Side-chain replacements in a nanobody directed at an Actinomycetes flavin reductase

Target, flavin reductase: MIVASPRPGSFVHALAEAAASTLSEAGHEVRFHDLYVERFNPVLDPAEAATTRTADESAFTVGADPLTTRHRRELYTADTLVVAHPNWWGKPPAIMAGWIDRVIVAGVAYRLDSAEGEPTCLLRLQRLIVLNTGDTAPERESKVFGDPLSAIWERCIGAYLGDATVERLLASPLSGSSPEQRETWLARARRIAAPG

Starting binder, a nanobody (VHH): QVQLVESGGGLVQPGGSLRLSCAASGRTSGIVVMNWVRQPPGKGLEWVSGIYRFSGQTVYADSVEGRFTIIRDNDKKMVYLQMTSLKTEDTAVYYCAKDIPDFEDSDIELDSEGQGTQVTVSS

Here is the predicted structure of the unmutated complex.
């Protein structure tokens, strides 16, 4: 579980908590990471910039602080990844983008044997769950902006996750939403998180 | 269903301290966040503090941050509000409530059967 919102009172946190609680009650061991609370370092070290890397023990530690190494090892063994963040300019927040850059790396998440080759997934991941908030209605997000977060998670990143299923919730527009609408989004987060 | 019962209110002087308790019973597995809300005399409900059930992260209204501490004990199904440096403006009936994800929403509706607990701060 990876959460990226600077305010602990955010609806991003509420969605993350609903999903985490559901997974925990179903018997999963949930590793809950709030990137802002952990002060995750999003800045890539030059040693991390290699596009091809041997899939061995050194891939977990190259250029990494202990927290980044822990995230890499946890991702490598996970069956389910849940990410929760707002839509900022059609992208994840910088700290989440840095998490992607530093954790979903060659030798940990995928192997690429040549520039022309298809990536080989190294993860055990069966499910990616994406929980987003936004201020633009879903129809307008799709028609006007092309829904770039869907492209990022479901196509760009999803292509590197092997046979993992990708499920995404967009709680939008959040501003001016009713308590009933917010309860509906929380219920959807619980249903998506439920096994099966 | 879940039942929430508040206790620990009373009369204190300004600058005093008080600890409120919220006992939860019944099915608590679906709860995302536990909250304290208050109703000052002649006013509507006002959100005070929340604590997330899974992570344990805490959130406070600006008016109480630094003075109040929300605490949970999941094993005992208890939530507490430790209040310090109390002011006359803190006089209210205090309620605990579940799942109020918009902490600045002035249209708070209680999801509990509790009668609340009265806190009176008076010299």
């Amino acid at each position: 579980m990876i959460v990226a919102s600077p305010r602990p009172g955010s609806f991003v946190h509420a969605l993350a908590e609903a999903a985490a609680s559901t997974l925990s009650e179903a018997g999963h061991e949930v590793r809950f990471h709030d990137l802002y609370v952990e002060r995750f370092n999003p800045v890539l070290d030059p040693a991390e910039a290699a596009t091809t890397r041997t899939a061995d023990e050194s891939a977990f530690t190259v250029g990494a602080d202990p927290l980044t190494t822990r995230h890499r090892r946890e991702l490598y063994t996970a069956d389910t990844l849940v990410v929760a963040h707002p839509n900022w300019w059609g992208k994840p927040p910088a700290i989440m983008a840095g998490w992607i850059d530093r954790v979903i790396v060659a030798g940990v998440a995928y192997r690429l044997d040549s520039a022309e080759g298809e990536p080989t997934c190294l993860l055990r991941l069966q499910r990616l769950i994406v929980l987003n908030t936004g201020d633009t209605a879903p129809e307008r997000e799709s028609k006007v902006f092309g829904d770039p977060l869907s492209a990022i998670w479901e196509r760009c990143i999803g292509a590197y996750l092997g046979d993992a299923t990708v499920e995404r919730l967009l709680a939008s527009p959040l501003s001016g939403s009713s308590p009933e609408q917010r309860e509906t989004w929380l219920a959807r987060a619980r249903r998506i998180a439920a096994p099966g | 269903q879940v039942q929430l019962v508040e206790s620990g209110g009373g009369l204190v002087q300004p600058g005093g301290s008080l600890r409120l308790s919220c006992a939860a019973s019944g099915r608590t597995s679906g709860i995302v966040v536990m909250n304290w809300v208050r109703q000052p005399p002649g006013k509507g409900l006002e959100w005070v503090s929340g604590i997330y059930r899974f992570s344990g992260q805490t959130v406070y209204a600006d008016s109480v941050e630094g003075r109040f501490t929300i605490i949970r004990d999941n094993d005992k199904k208890m939530v507490y509000l430790q209040m310090t440096s109390l002011k006359t403006e803190d006089t209210a009936v205090y309620y605990c409530a579940k799942d109020i994800p918009d902490f600045e929403d002035s249209d708070i509706e209680l999801d509990s059967e509790g009668q609340g607990t009265q806190v009176t701060v008076s010299s």

The site centred on a target helix carrying Phe11, His13, Ala14, Glu17, Ala18, Ala20 and Ser24. Around it lay the target's Pro8–Gly9 loop, a strand bearing Phe32 and Asp34, and a second helix bearing Arg182 and Arg190. Of the binder's three antigen-binding loops, CDR1 lay against the two helices, CDR2 spanned the central helix, loop and strand, and CDR3 reached Gly9, Phe11 and Arg182.

Residues are numbered sequentially along each chain, without an antibody numbering scheme. Each mutant was made from, and compared with, the best design so far, called the working design. All structures and binding effects were model predictions, and experiments might show otherwise.

1. Following Val32Ile in CDR1, the target was predicted to be bound better than by the starting design. Valine had rested against target Ala14, Glu17 and Ala18. Isoleucine kept Glu17 and Ala18, gave up Ala14 in this model, and reached Leu186 and Arg190, so its extra carbon probably helped to bridge the two helices. Elsewhere, binder Gln57 settled against target Asp34, and binder Pro101 parted from target Arg182. This mutant became the working design.

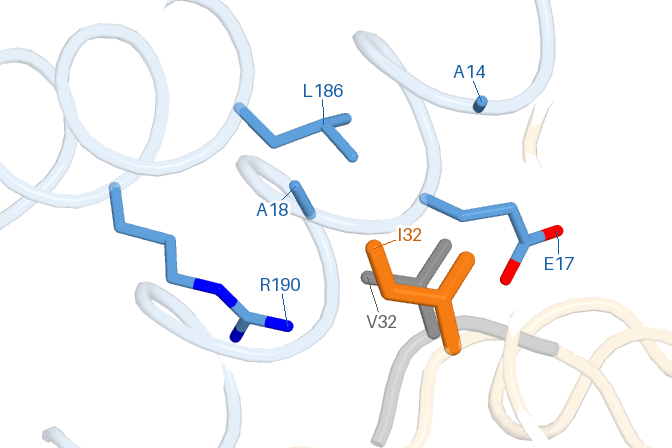
Val32Ile, with the old side chain in gray, the new one in orange, and target Ala14, Glu17, Ala18, Leu186 and Arg190 in blue. Throughout, dashed lines are the polar contacts of just the one model drawn; the text goes by what most predictions agree on, which may be fewer bonds.

2. The modelled interaction between the target and the Ser55His mutant suffered. In CDR2, serine had hydrogen-bonded to target Glu17 through both backbone and side chain. Histidine kept the backbone bond and the contact with target Phe32, but its ring merely leaned on Glu17. Binder Phe54 and Gln57 also lost packing against the target strand. A new salt bridge from binder Asp102 to target Arg7 and a backbone bond from binder Phe103 to target Gly9 apparently did not compensate, and serine was kept.

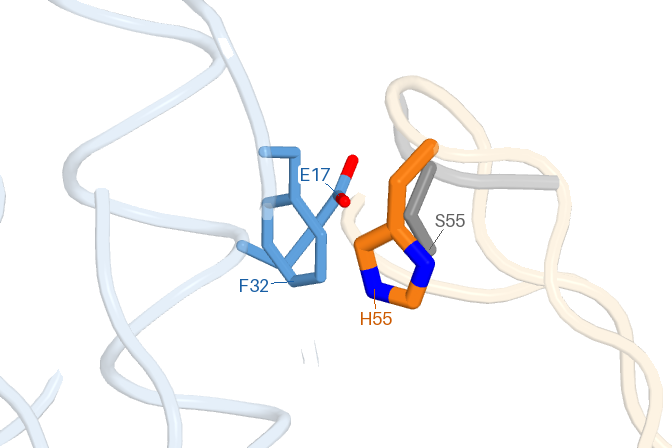
Ser55His beside target Glu17 and Phe32.

3. For the Thr58Asn mutant, predicted binding deteriorated sharply. Threonine, at the end of CDR2, had only grazed target Pro8, yet the mutant could not be placed reliably on the target. The contacts did not explain the loss, although the β-branched threonine may have supported the local backbone shape. It was retained.

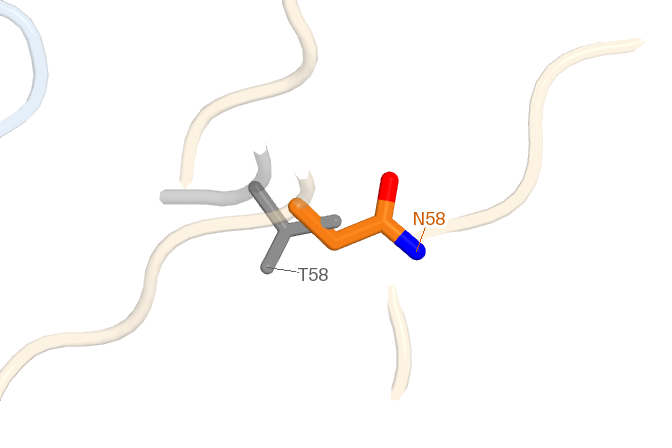
Thr58Asn, with no target residue near enough to be drawn.

4. With Pro101Thr in place, the target was engaged better in the model than by the working design. This CDR3 proline had touched target Phe11, and threonine held that contact while adding Ala14. A closer fit to the central helix, perhaps helped by a less constrained backbone, could account for the gain. Thr101 was carried forward.

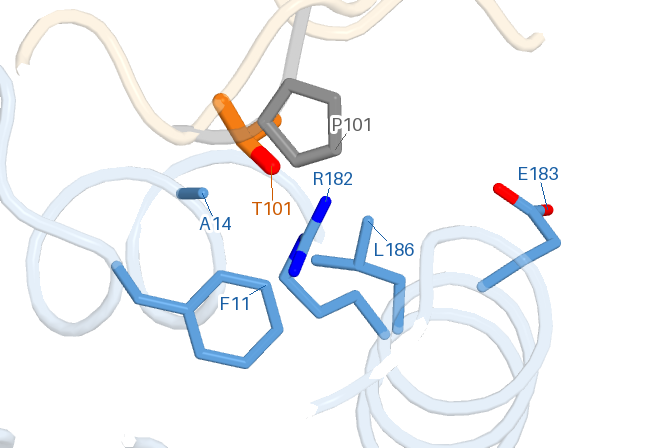
Pro101Thr with target Phe11, Ala14, Arg182, Glu183 and Leu186.

5. Following Ile32Pro, the target was expected to be bound far worse than by the working design. Isoleucine had by now nestled among target Ala14, Glu17, Ala18, Leu186 and Arg190, whereas proline gave no trustworthy complex. Proline has less reach and restricts the backbone, so it may have both underfilled this space and distorted CDR1. Ile32 stayed.

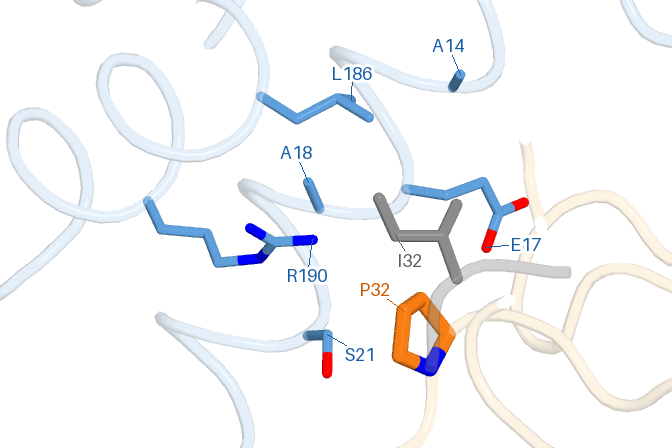
Ile32Pro among target Ala14, Glu17, Ala18, Ser21, Leu186 and Arg190.

6. The computed interaction between the target and the Phe54Thr mutant suffered severely, and no dependable binding mode emerged. The CDR2 phenylalanine had covered target Ala20, Ser21, Ser24, Val30 and Phe32 while its backbone hydrogen-bonded to Glu17. Threonine was probably too small and polar to fill this patch between helix and strand, and it was discarded.

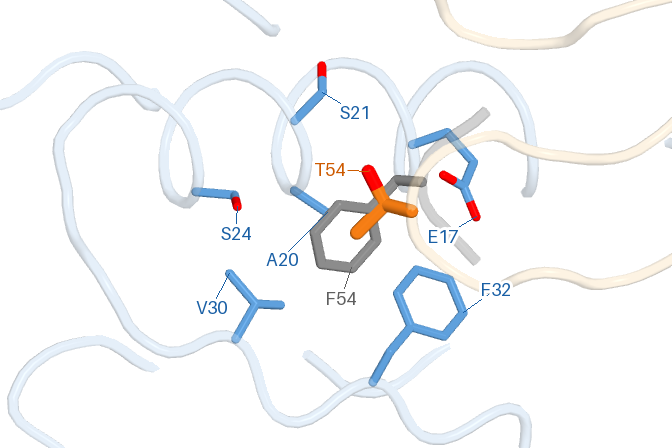
Phe54Thr with target Glu17, Ala20, Ser21, Ser24, Val30 and Phe32.

7. For the Thr101Ile mutant, predicted binding persisted essentially unchanged. Isoleucine met target Phe11 and Ala14 just as threonine had. Both residues are β-branched, and their equivalence suggested that the threonine hydroxyl was not the source of its advantage over proline. The working design kept Thr101.

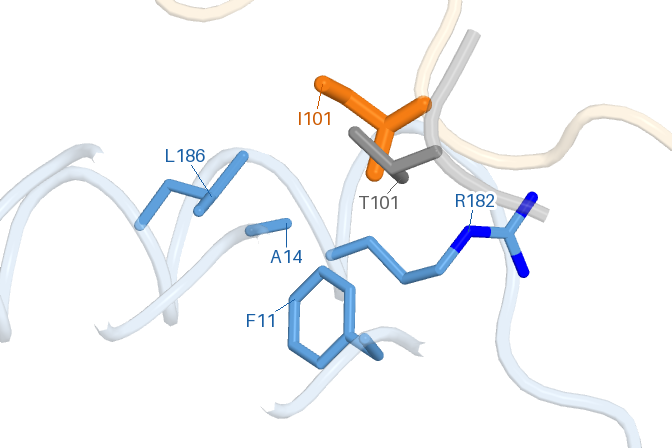
Thr101Ile near target Phe11, Ala14, Arg182 and Leu186.

8. With Tyr52Thr in place, modelled engagement of the target was far worse than with the working design. This CDR2 tyrosine had hydrogen-bonded to the backbone of target Pro8 and lain against His13 and Glu17. The mutant's position on the target was uncertain, but a short threonine seemed unlikely either to reach the loop or to replace the ring's surface. Tyrosine was kept.

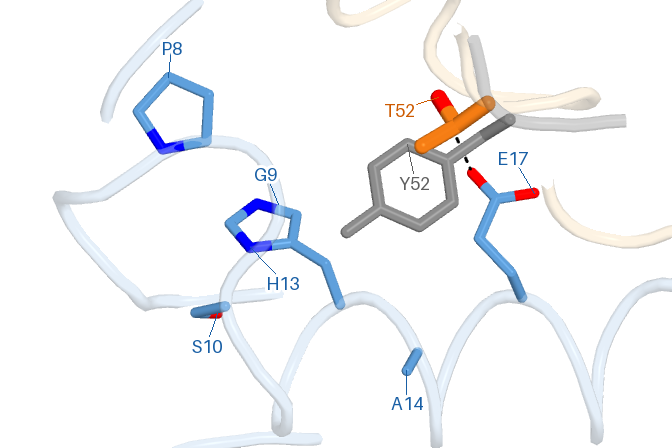
Tyr52Thr with target Pro8, Gly9, Ser10, His13, Ala14 and Glu17.

9. Following Gly30Glu in CDR1, the target was predicted to be bound about as well as by the working design. Both residues hydrogen-bonded to target Arg190 through the binder backbone, which requires no particular side chain. Despite the opposite charges, the glutamate formed no salt bridge with that arginine. Gly30 remained.

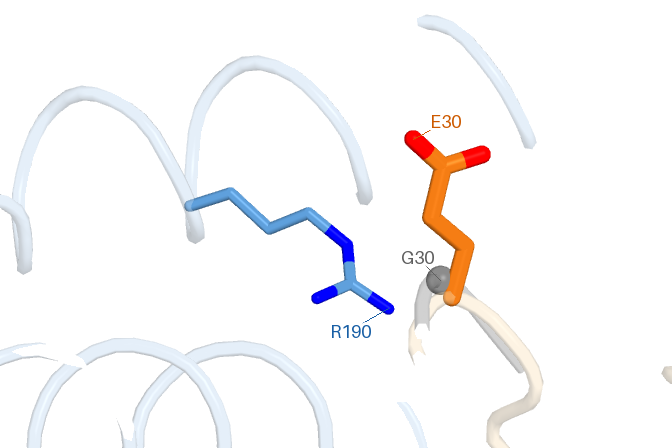
Gly30Glu beside target Arg190.

10. The predicted interaction between the target and the Phe54Leu mutant suffered greatly. Phenylalanine's broad contact, from target Ala20 and Ser24 across to Val30 and Phe32, gave way to a complex that could not be modelled with confidence. Since leucine fared poorly like threonine, hydrophobicity alone appeared insufficient, and the patch probably needed a large, flat ring. Phe54 was retained.

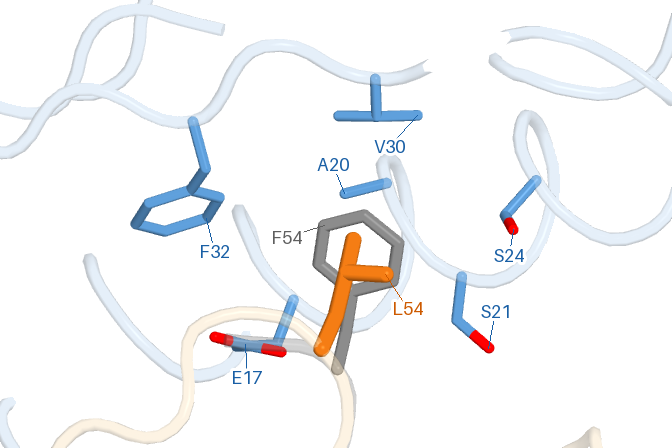
Phe54Leu with target Glu17, Ala20, Ser21, Ser24, Val30 and Phe32.

11. For the Ser55Asp mutant, computed binding deteriorated steeply, leaving no reliable arrangement of the chains. Aspartate would ordinarily be unable to donate serine's side-chain hydrogen bond to target Glu17, and would bring negative charge near both Glu17 and Asp34. Together with the histidine result, this pointed to a preference for a small, neutral donor. Ser55 stayed.

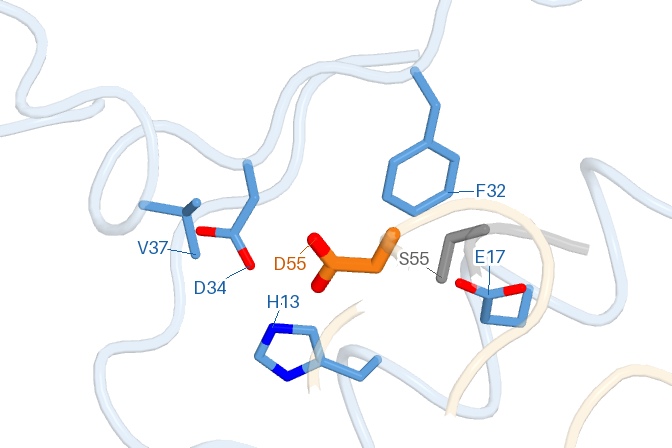
Ser55Asp among target His13, Glu17, Phe32, Asp34 and Val37.

12. With Tyr52Val in place, the target was expected to be engaged far worse than by the working design, and no convincing complex was found. Valine offered neither a hydroxyl for the target's Pro8 backbone nor a ring for His13 and Glu17. Polar threonine and nonpolar valine, alike in shape, had now both fared badly, which implicated lost size and reach. The replacement was dropped.

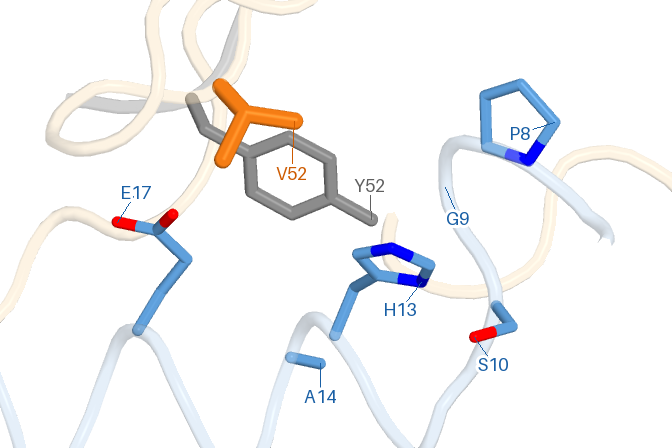
Tyr52Val with target Pro8, Gly9, Ser10, His13, Ala14 and Glu17.

13. Following Ile31Val, the target was bound about as well in the model as by the working design. Although this CDR1 position lay between interface residues, neither side chain made lasting contact with the target. Removing a carbon there apparently mattered little, and Ile31 was left in place.

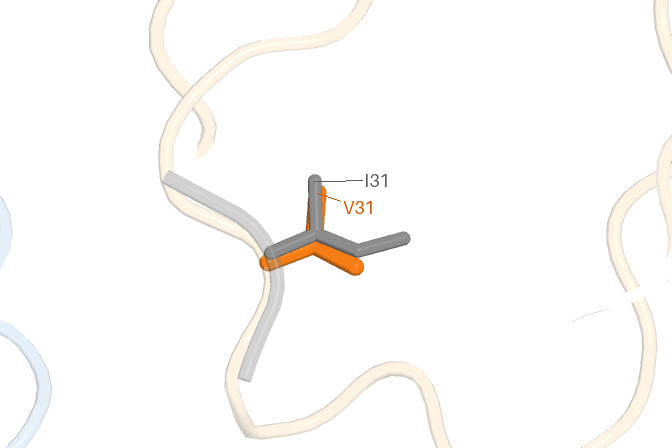
Ile31Val, with no target residue close enough to appear.

14. The modelled interaction between the target and the Phe103Met mutant benefited. In CDR3, phenylalanine had simply rested on target Gly9, whereas methionine kept that contact and added a backbone-to-backbone hydrogen bond with it. The slimmer, flexible side chain may have let the main chains approach more closely at a glycine, whose backbone is unusually accessible. Met103 entered the working design.

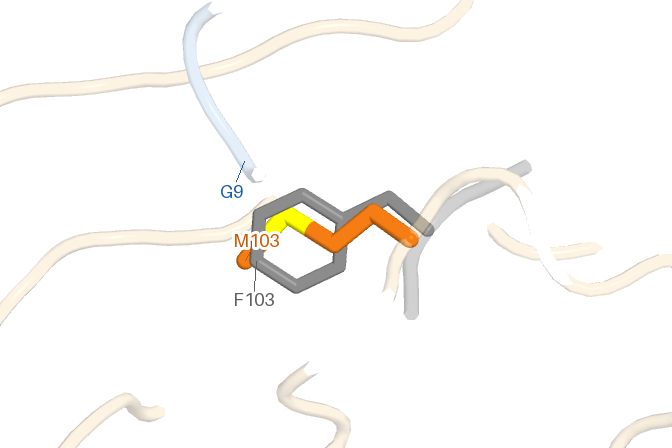
Phe103Met beside target Gly9.

15. For the Gln57Leu mutant, binding was predicted to remain much the same. The CDR2 glutamine had hydrogen-bonded to target Asp34, and leucine lay against that residue instead. Either the bond contributed little, as is common where water competes, or the packing offset its loss. Gln57 was kept.

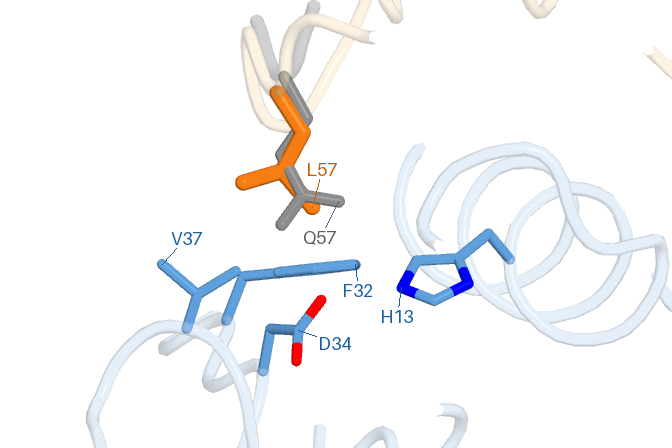
Gln57Leu near target His13, Phe32, Asp34 and Val37.

16. With Tyr52Trp in place, computed engagement of the target was better than with the working design. In that design, tyrosine touched target His13 and Glu17 but no longer showed its bond to the Pro8 backbone. Tryptophan restored the bond, kept the other contacts and extended over Gly9 and Ala14, although binder Phe54 lost touch with target Ser21. The indole probably suited the site by combining a broader surface with an NH donor, consistent with the losses seen for small residues. Trp52 was adopted.

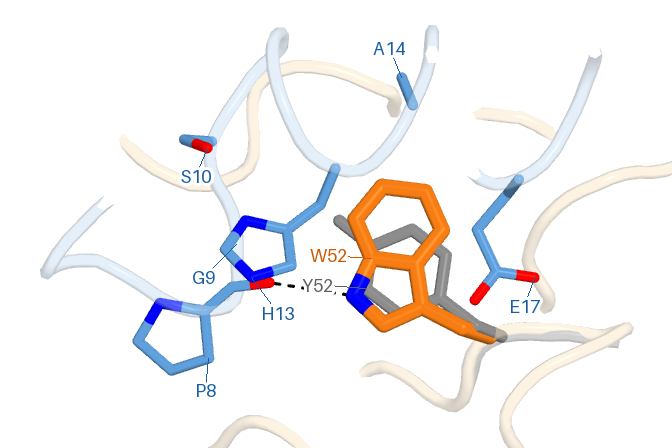
Tyr52Trp with target Pro8, Gly9, Ser10, His13, Ala14 and Glu17.

17. Following Arg53Trp in CDR2, the target was expected to be bound about as well as by the working design. Arginine's salt bridge with target Glu25 disappeared and tryptophan only brushed Glu17, while binder Ile32 regained contact with target Arg190. The salt bridge thus seemed dispensable, or was balanced by that gain. Arg53 remained.

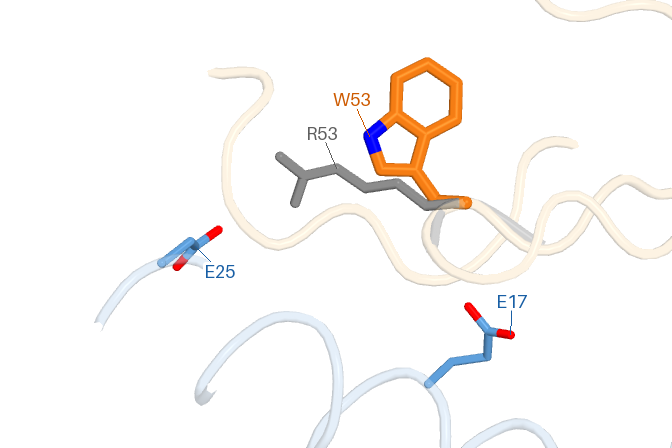
Arg53Trp near target Glu17 and Glu25.

18. The predicted interaction between the target and the Asp111Gly mutant was essentially unaffected. Neither residue, late in CDR3, touched the target consistently, so the lost charge and added flexibility apparently had little bearing on the interface. The replacement was not carried forward.

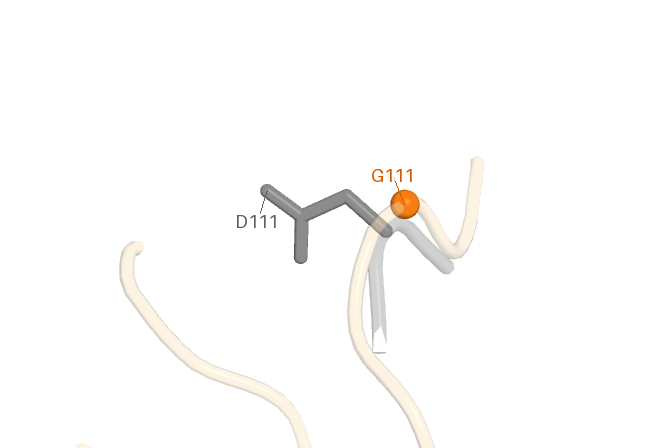
Asp111Gly, with no target residue near enough to be shown.

The best design overall was mutant 16, which carried Val32Ile+Tyr52Trp+Pro101Thr+Phe103Met. It was predicted to bind far better than the starting nanobody, and its interface was modelled with confidence.

Final sequence: QVQLVESGGGLVQPGGSLRLSCAASGRTSGIIVMNWVRQPPGKGLEWVSGIWRFSGQTVYADSVEGRFTIIRDNDKKMVYLQMTSLKTEDTAVYYCAKDITDMEDSDIELDSEGQGTQVTVSS

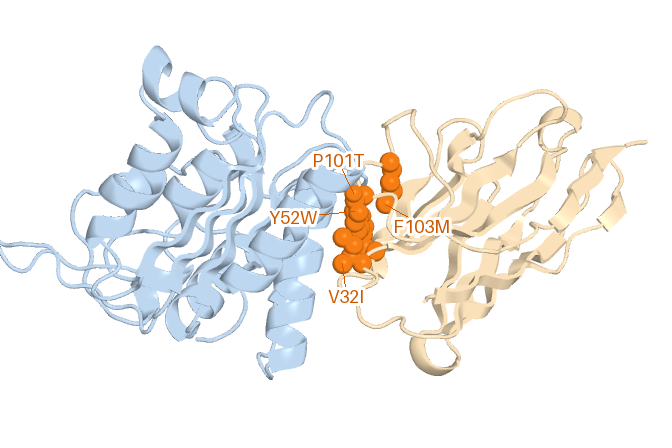
The whole final complex, with the target in pale blue, the binder in pale orange and the side chains that differ from the start as orange spheres.

The predictions favored a binder anchored by CDR2 around target Glu17. Binder position 52 called for a large aromatic residue able to hydrogen-bond to the target's Pro8 backbone, with tryptophan preferred to tyrosine. Position 54 called for phenylalanine, lying between the central helix and the strand, and position 55 for serine, a small donor to Glu17.

Around this core, the models preferred isoleucine at binder position 32, spanning target Ala14, Ala18 and Leu186. They favored threonine or isoleucine at 101, against target Phe11 and Ala14, and methionine at 103, where the backbone bonded to target Gly9. Salt bridges from binder Glu104 and Asp105 to target Arg7 and Arg182, respectively, were present in the final model but were not tested. Binder positions 30, 31, 53, 57 and 111 each tolerated the one replacement tried, without predicted gain.

The predictions argued against smaller, nonaromatic residues at binder positions 52 and 54, histidine or aspartate at 55, and proline at 32 or, less severely, at 101. They also disfavored asparagine in place of Thr58, even though that position made almost no contact with the target.